# Nanobody variants against a DUF433 protein

The target is a DUF433 domain-containing protein from Cyanophyceae.

Target sequence: MALASNGQTAIIRTERGLTIADTRITLYDVMDYLKAQYPPKFIRDAFNFTDAQIHAALSYIETHRTEVESEYQEV

Starting nanobody, numbered sequentially along the chain: EVQLVESGGGLVQPGRSLTLSCAASGSIDSSYFMGWYRQAPGKQRELVAAIYGSQTYYADSVKGRFTISRDNAKNSIYLQMNSLRPEDTALYYCARRDLVDSRKAYWGQGTQVTVSS

Folding the sequences together gives this model.
Amino acid sequence: MALASNGQTAIIRTERGLTIADTRITLYDVMDYLKAQYPPKFIRDAFNFTDAQIHAALSYIETHRTEVESEYQEV
Amino acid sequence: EVQLVESGGGLVQPGRSLTLSCAASGSIDSSYFMGWYRQAPGKQRELVAAIYGSQTYYADSVKGRFTISRDNAKNSIYLQMNSLRPEDTALYYCARRDLVDSRKAYWGQGTQVTVSS
Repeated sequence: MALASNGQTAIIRTERGLTIADTRITLYDVMDYLKAQYPPKFIRDAFNFTDAQIHAALSYIETHRTEVESEYQEV
Repeated sequence: EVQLVESGGGLVQPGRSLTLSCAASGSIDSSYFMGWYRQAPGKQRELVAAIYGSQTYYADSVKGRFTISRDNAKNSIYLQMNSLRPEDTALYYCARRDLVDSRKAYWGQGTQVTVSS
């Protein structure tokens, strides 16, 4: 679970797995685009994310790489 | 179902130009990620250019030489390749990725581009 600078949780665990807060988009959705080599700005615009949201997603993935990759393979 | 068919590949000399086409049987309107990928022998497939809405992306190795475009009337995307180099030799693929179903991507069979003197 990652926290935004104001104390709000940016990445939360839901029934769908690791999810960007206030959205229905999972980190596994973001992983699909990262593995397809799309740059962060394309992913941000596609999902209508704020800069804070895309940054939180990418930061979580990089700092929790093994966990996220393992769950991604199961999805 | 969407089927993607690439065409326009061939054997060309270095410095020449080619235009690749990708015709789709289903929608490729501005709400879809459309991309050109390439795979050279012994290498992993890499994204070369992409288009989503009005935004475009190019890999550094092709920036300034390649241009992606979309023609909604013909339900097609194109890759204009100028100043071709031997390292551009690869099998080129067109792809569409659905935003809503991020696990679903459609791929063409590819068109071969060979740049050699």

Every structure and binding effect here is a computed prediction, not a measurement.

Mutant 1. Arg103→Ser replaces a residue in the binder's CDR3 loop that forms a salt bridge with the target's Asp32. The replacement is expected to weaken binding, so the starting design remains the incumbent. The mutant cannot be placed reliably on the target, which leaves the cause uncertain.

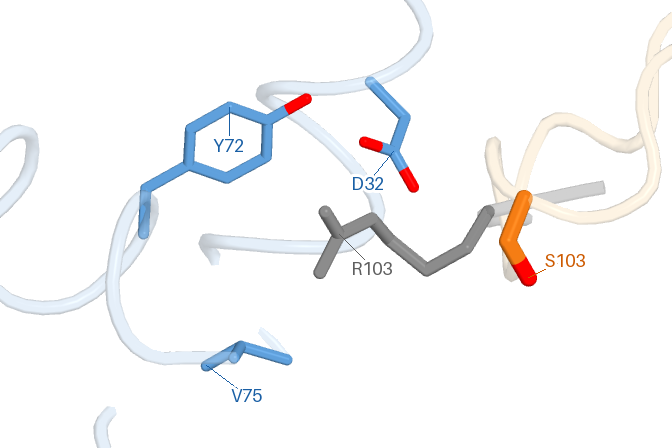
Arg103→Ser, overlaid on the earlier pose, with the old side chain in gray, the new one in orange and target Asp32, Tyr72 and Val75 in blue. These views use one predicted model apiece and draw its polar contacts as dashes; only those that persist from model to model count as bonds in the text.

Mutant 2. Phe33→Val shrinks a CDR1 side chain that rests against target Tyr38 and Phe42. Compared with the incumbent, it is predicted to enhance affinity, and it is kept. Valine holds both contacts and adds the target's Tyr33. Elsewhere, binder Arg103 gains contacts with target Tyr72, while binder Gln55 loses a hydrogen bond to target Asp45. A compact side chain may fit better among these three aromatic rings.

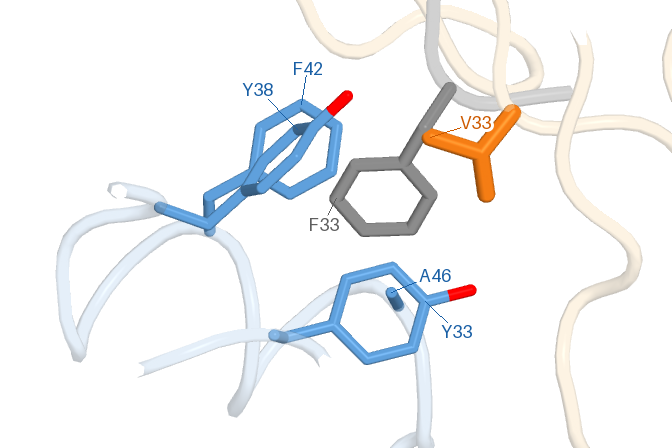
Phe33→Val beside target Tyr33, Tyr38, Phe42 and Ala46.

Mutant 3. Arg97→Gly removes a CDR3 side chain that only grazes target Tyr33, Ala36 and Tyr38. The predicted effect on binding is strongly unfavorable, and arginine stays. Glycine just brushes target Tyr33, although binder Leu99 and Ser102 pick up contacts. That hardly explains so large a loss; perhaps arginine supports the loop's shape.

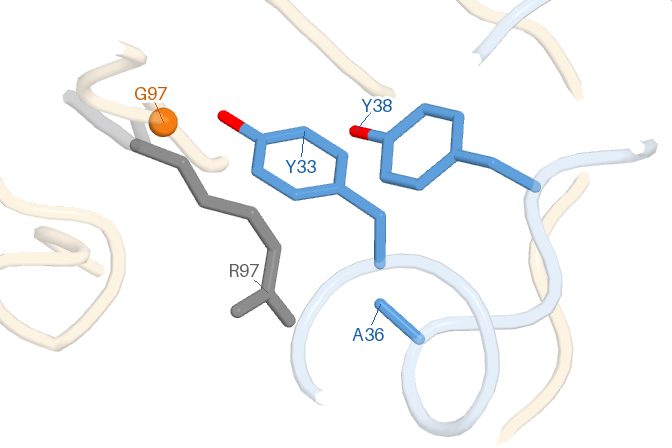
Arg97→Gly with target Tyr33, Ala36 and Tyr38.

Mutant 4. Asp101→Asn neutralizes a CDR3 residue that makes a backbone hydrogen bond to target Asp29. We'd expect this mutant to bind more strongly than the incumbent, and it takes over. Asparagine only skims target Asp29 and Asp32, so the likely benefit is the removal of a negative charge near two acidic residues.

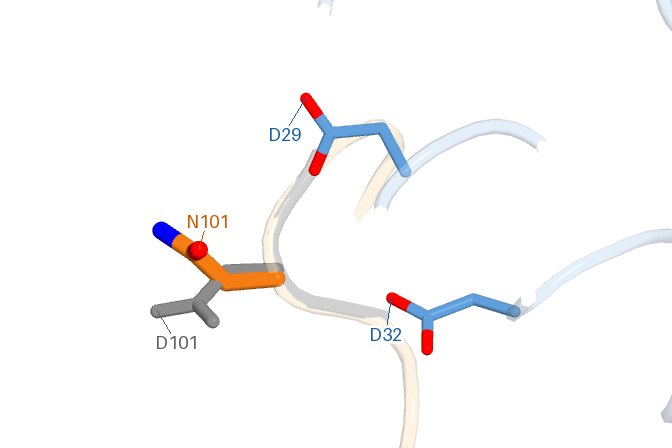
Asp101→Asn near target Asp29 and Asp32.

Mutant 5. Gln55→Leu changes a CDR2 residue that lies against target Asp45 and hydrogen-bonds to its backbone. With this replacement, predicted affinity rises, and leucine is carried forward. It touches target Phe42, Asp45 and Ala46, while binder Tyr52 gives up its contact with Phe42. Covering this largely nonpolar patch of helix seems to be worth more than the hydrogen bond.

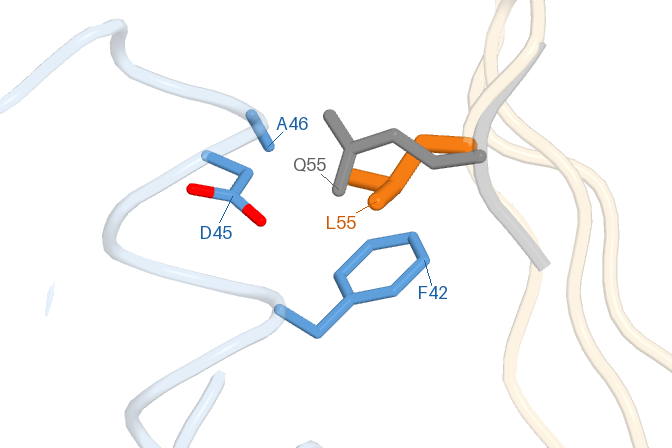
Gln55→Leu against target Phe42, Asp45 and Ala46.

Mutant 6. Leu55→Glu puts an acid where the binder's leucine spans target Phe42, Asp45 and Ala46. Swap it in and the nanobody is predicted to end up a much weaker binder, so leucine stays. Glutamate keeps only the Asp45 contact, and binder Tyr52 returns to target Phe42. Repulsion between the two acids probably compounds the loss of nonpolar packing.

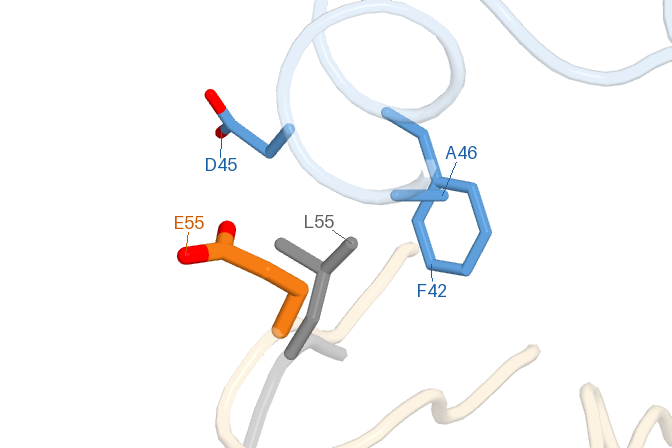
Leu55→Glu with target Phe42, Asp45 and Ala46.

Mutant 7. Ser102→Pro alters a CDR3 residue that touches target Tyr33 and makes a backbone hydrogen bond to target Asp32. It is expected to weaken binding and is dropped. Proline meets target Asp32, Tyr33 and Tyr38, but the hydrogen bond disappears and the binder shifts. Binder Val33 loses both target tyrosines, and binder Tyr37 loses its bond to the backbone of target Ala36. Proline's rigid ring and missing backbone NH are plausible causes.

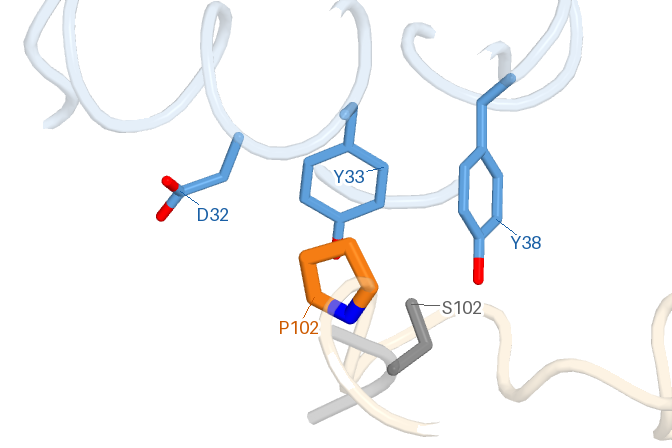
Ser102→Pro near target Asp32, Tyr33 and Tyr38, with the old binder overlaid on the new pose.

Mutant 8. Tyr57→Lys replaces a CDR2 ring that sits against target Pro39 and Phe42. Relative to the incumbent, it is predicted to reduce affinity sharply, and tyrosine remains. Lysine reaches the same two residues, so the contact partners alone don't explain the drop. A flexible, charged chain probably covers them less well than a flat ring.

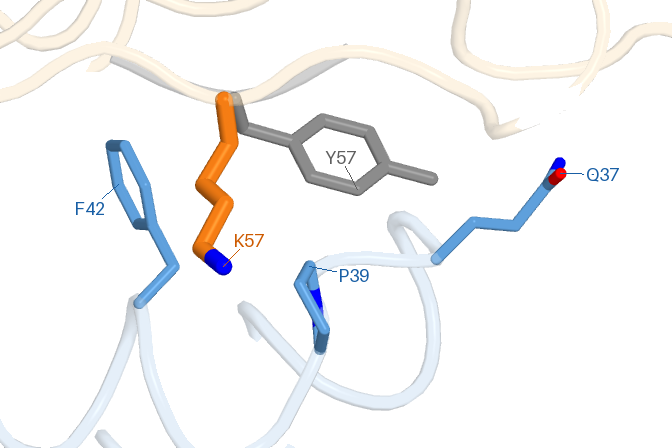
Tyr57→Lys beside target Gln37, Pro39 and Phe42.

Mutant 9. Tyr52→Leu exchanges another CDR2 ring, this one touching target Ala46. The computed effect on binding is unfavorable, so the incumbent stands. Leucine still meets Ala46, but in the binder's CDR3, Asp98 loses a backbone hydrogen bond to target Tyr33, and Val100 and Asn101 lose contacts with target Asp29. The ring may help position that neighboring loop.

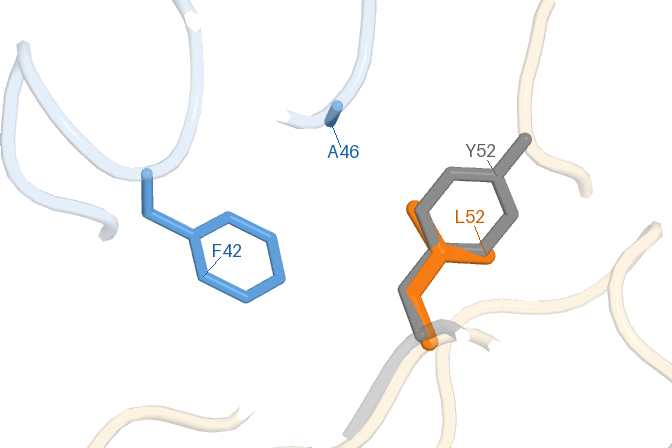
Tyr52→Leu with target Phe42 and Ala46.

Mutant 10. Ala50→Ile enlarges a CDR2 residue tucked against target Tyr38 and Phe42. We'd expect binding to be far weaker than the incumbent's, and alanine is retained. Isoleucine touches the same pair, but binder Val33, Leu47 and Leu55 each lose an interaction, and binder Lys63 comes near the like-charged target Lys41. The extra bulk appears to disturb a snug fit.

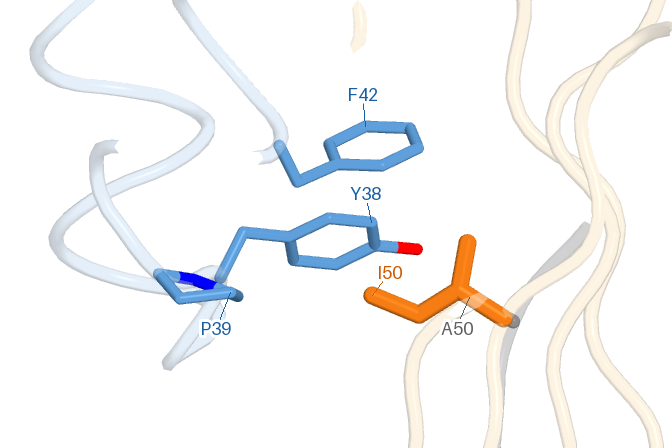
Ala50→Ile against target Tyr38, Pro39 and Phe42.

Mutant 11. Tyr52→Gln puts a polar chain in place of the binder ring that rests on target Ala46. With glutamine, predicted affinity falls steeply, so tyrosine stays. The new side chain scarcely reaches target Phe42 and Ala46, and binder Val100 loses contact with target Asp29. Together with the leucine result, this suggests that the position needs nonpolar bulk, preferably a ring.

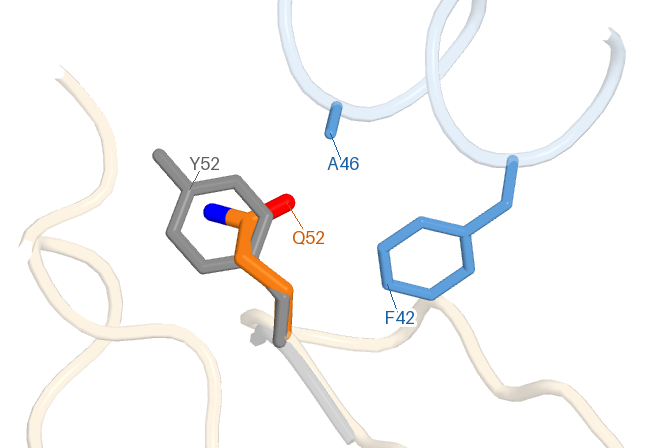
Tyr52→Gln near target Phe42 and Ala46.

Mutant 12. Ser102→Ala removes the hydroxyl from the binder residue that lies on target Tyr33 and makes a backbone hydrogen bond to target Asp32. Swap it in and the result is a stronger predicted binder, which becomes the incumbent. Alanine keeps both interactions, and binder Arg103 gains packing against Asp32. Arg103 also loses a hydrogen bond to target Tyr72, and binder Val100 and Asn101 lose contacts with target Asp29. A methyl group may suit the neighboring ring while, unlike proline, preserving the backbone bond.

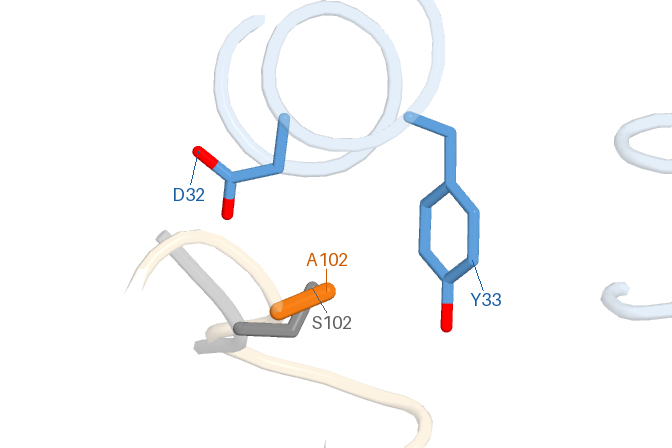
Ser102→Ala beside target Asp32 and Tyr33.

Mutant 13. Leu55→Asp places a short acid where the binder covers target Phe42, Asp45 and Ala46. It is expected to weaken binding greatly and is set aside. The binder moves, with aspartate touching Phe42 and forming a salt bridge to target Lys41, while binder Val33, Tyr37 and Leu47 each lose a contact. As with glutamate, a negative charge seems a poor substitute for nonpolar packing here, even when it finds a partner.

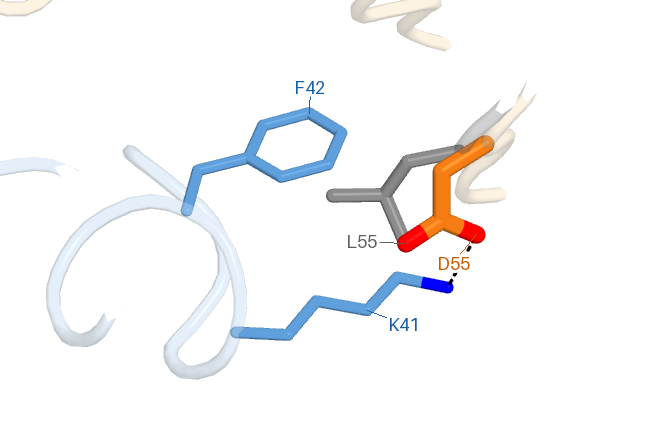
Leu55→Asp near target Lys41 and Phe42, with the old binder overlaid on the new pose.

Mutant 14. Arg103→Gly removes a binder side chain that now forms a salt bridge with target Asp32, leans on Asp32 and Tyr72, and hydrogen-bonds to the target backbone at Tyr72 and Val75. It is predicted to roughly preserve affinity, and the incumbent stays. Only a backbone hydrogen bond to Asp32 survives, so the contacts don't explain the tie. Serine fared worse in the starting design, but the arginine side chain appears dispensable in this one.

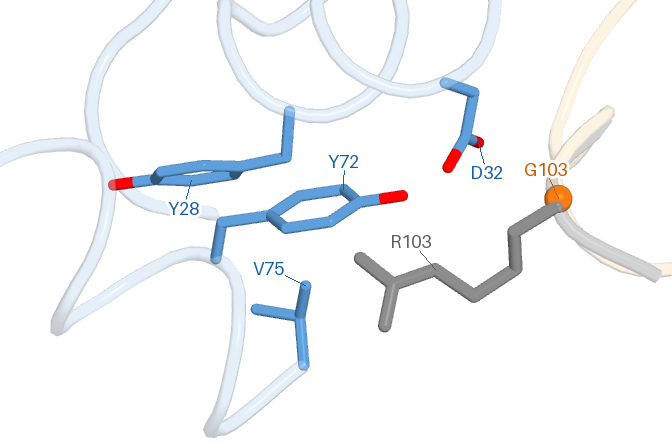
Arg103→Gly with target Tyr28, Asp32, Tyr72 and Val75.

Mutant 15. Tyr57→Arg again replaces the binder ring lying on target Pro39 and Phe42. The modelled effect on binding is unfavorable, and tyrosine is kept. Arginine touches both residues. Its flat guanidinium group may partly imitate a ring, which would fit a smaller penalty than lysine's.

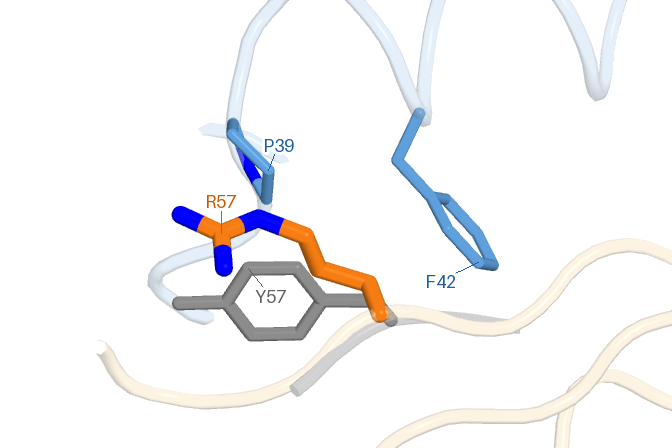
Tyr57→Arg against target Pro39 and Phe42.

Mutant 16. Thr56→Ile changes a CDR2 residue in only glancing contact with target Phe42. We'd expect binding on par with the incumbent's, and the replacement is not adopted. Isoleucine makes the same faint contact, so the position is probably too peripheral for this change to matter.

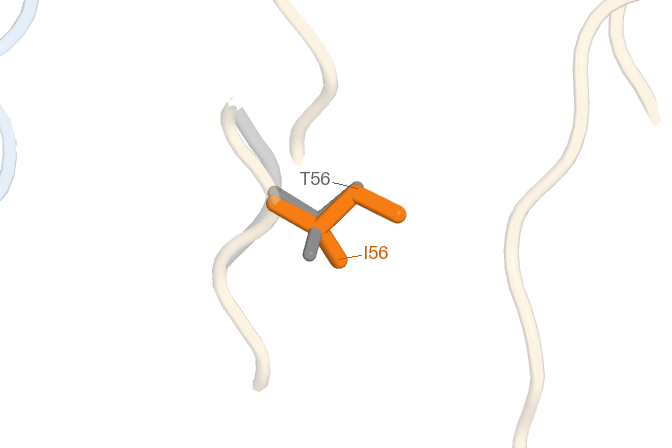
Thr56→Ile, with no target residue close enough to be drawn.

The best design overall is mutant 12, which carries Phe33→Val + Gln55→Leu + Asp101→Asn + Ser102→Ala. It is predicted to bind far better than the starting nanobody, with a confidently modelled interface.

Final sequence: EVQLVESGGGLVQPGRSLTLSCAASGSIDSSYVMGWYRQAPGKQRELVAAIYGSLTYYADSVKGRFTISRDNAKNSIYLQMNSLRPEDTALYYCARRDLVNARKAYWGQGTQVTVSS

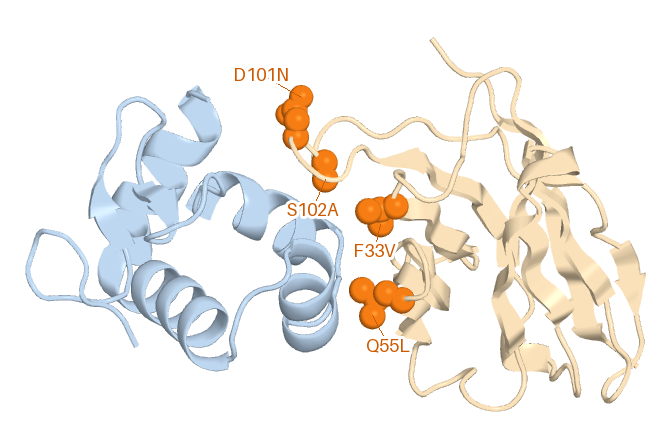
The final complex, with the target in pale blue, the binder in pale orange and the side chains that differ from the start as orange spheres.

So what does this target want? The predictions favor a close, largely nonpolar fit over its Tyr33, Tyr38, Pro39, Phe42 and Ala46. On the binder, that means compact side chains at 33 and 50, leucine at 55, and tyrosine rings at 52 and 57. In the modelled complex, framework Tyr37, Arg45 and Leu47 add hydrogen bonds to target Ala36 and Gln37.

In CDR3, the favored design makes backbone hydrogen bonds to target Asp32 and Tyr33 and lays Leu99 against target Ala46 and Phe47. It keeps arginine at 97, with neutral asparagine at 101 and alanine at 102. Glycine is tolerated at 103, as is isoleucine at 56 in CDR2.

The predictions argue against acids at binder position 55, extra bulk at 50, leucine or glutamine at 52, positive charges at 57, glycine at 97, proline at 102 and, at least in the starting design, serine at 103.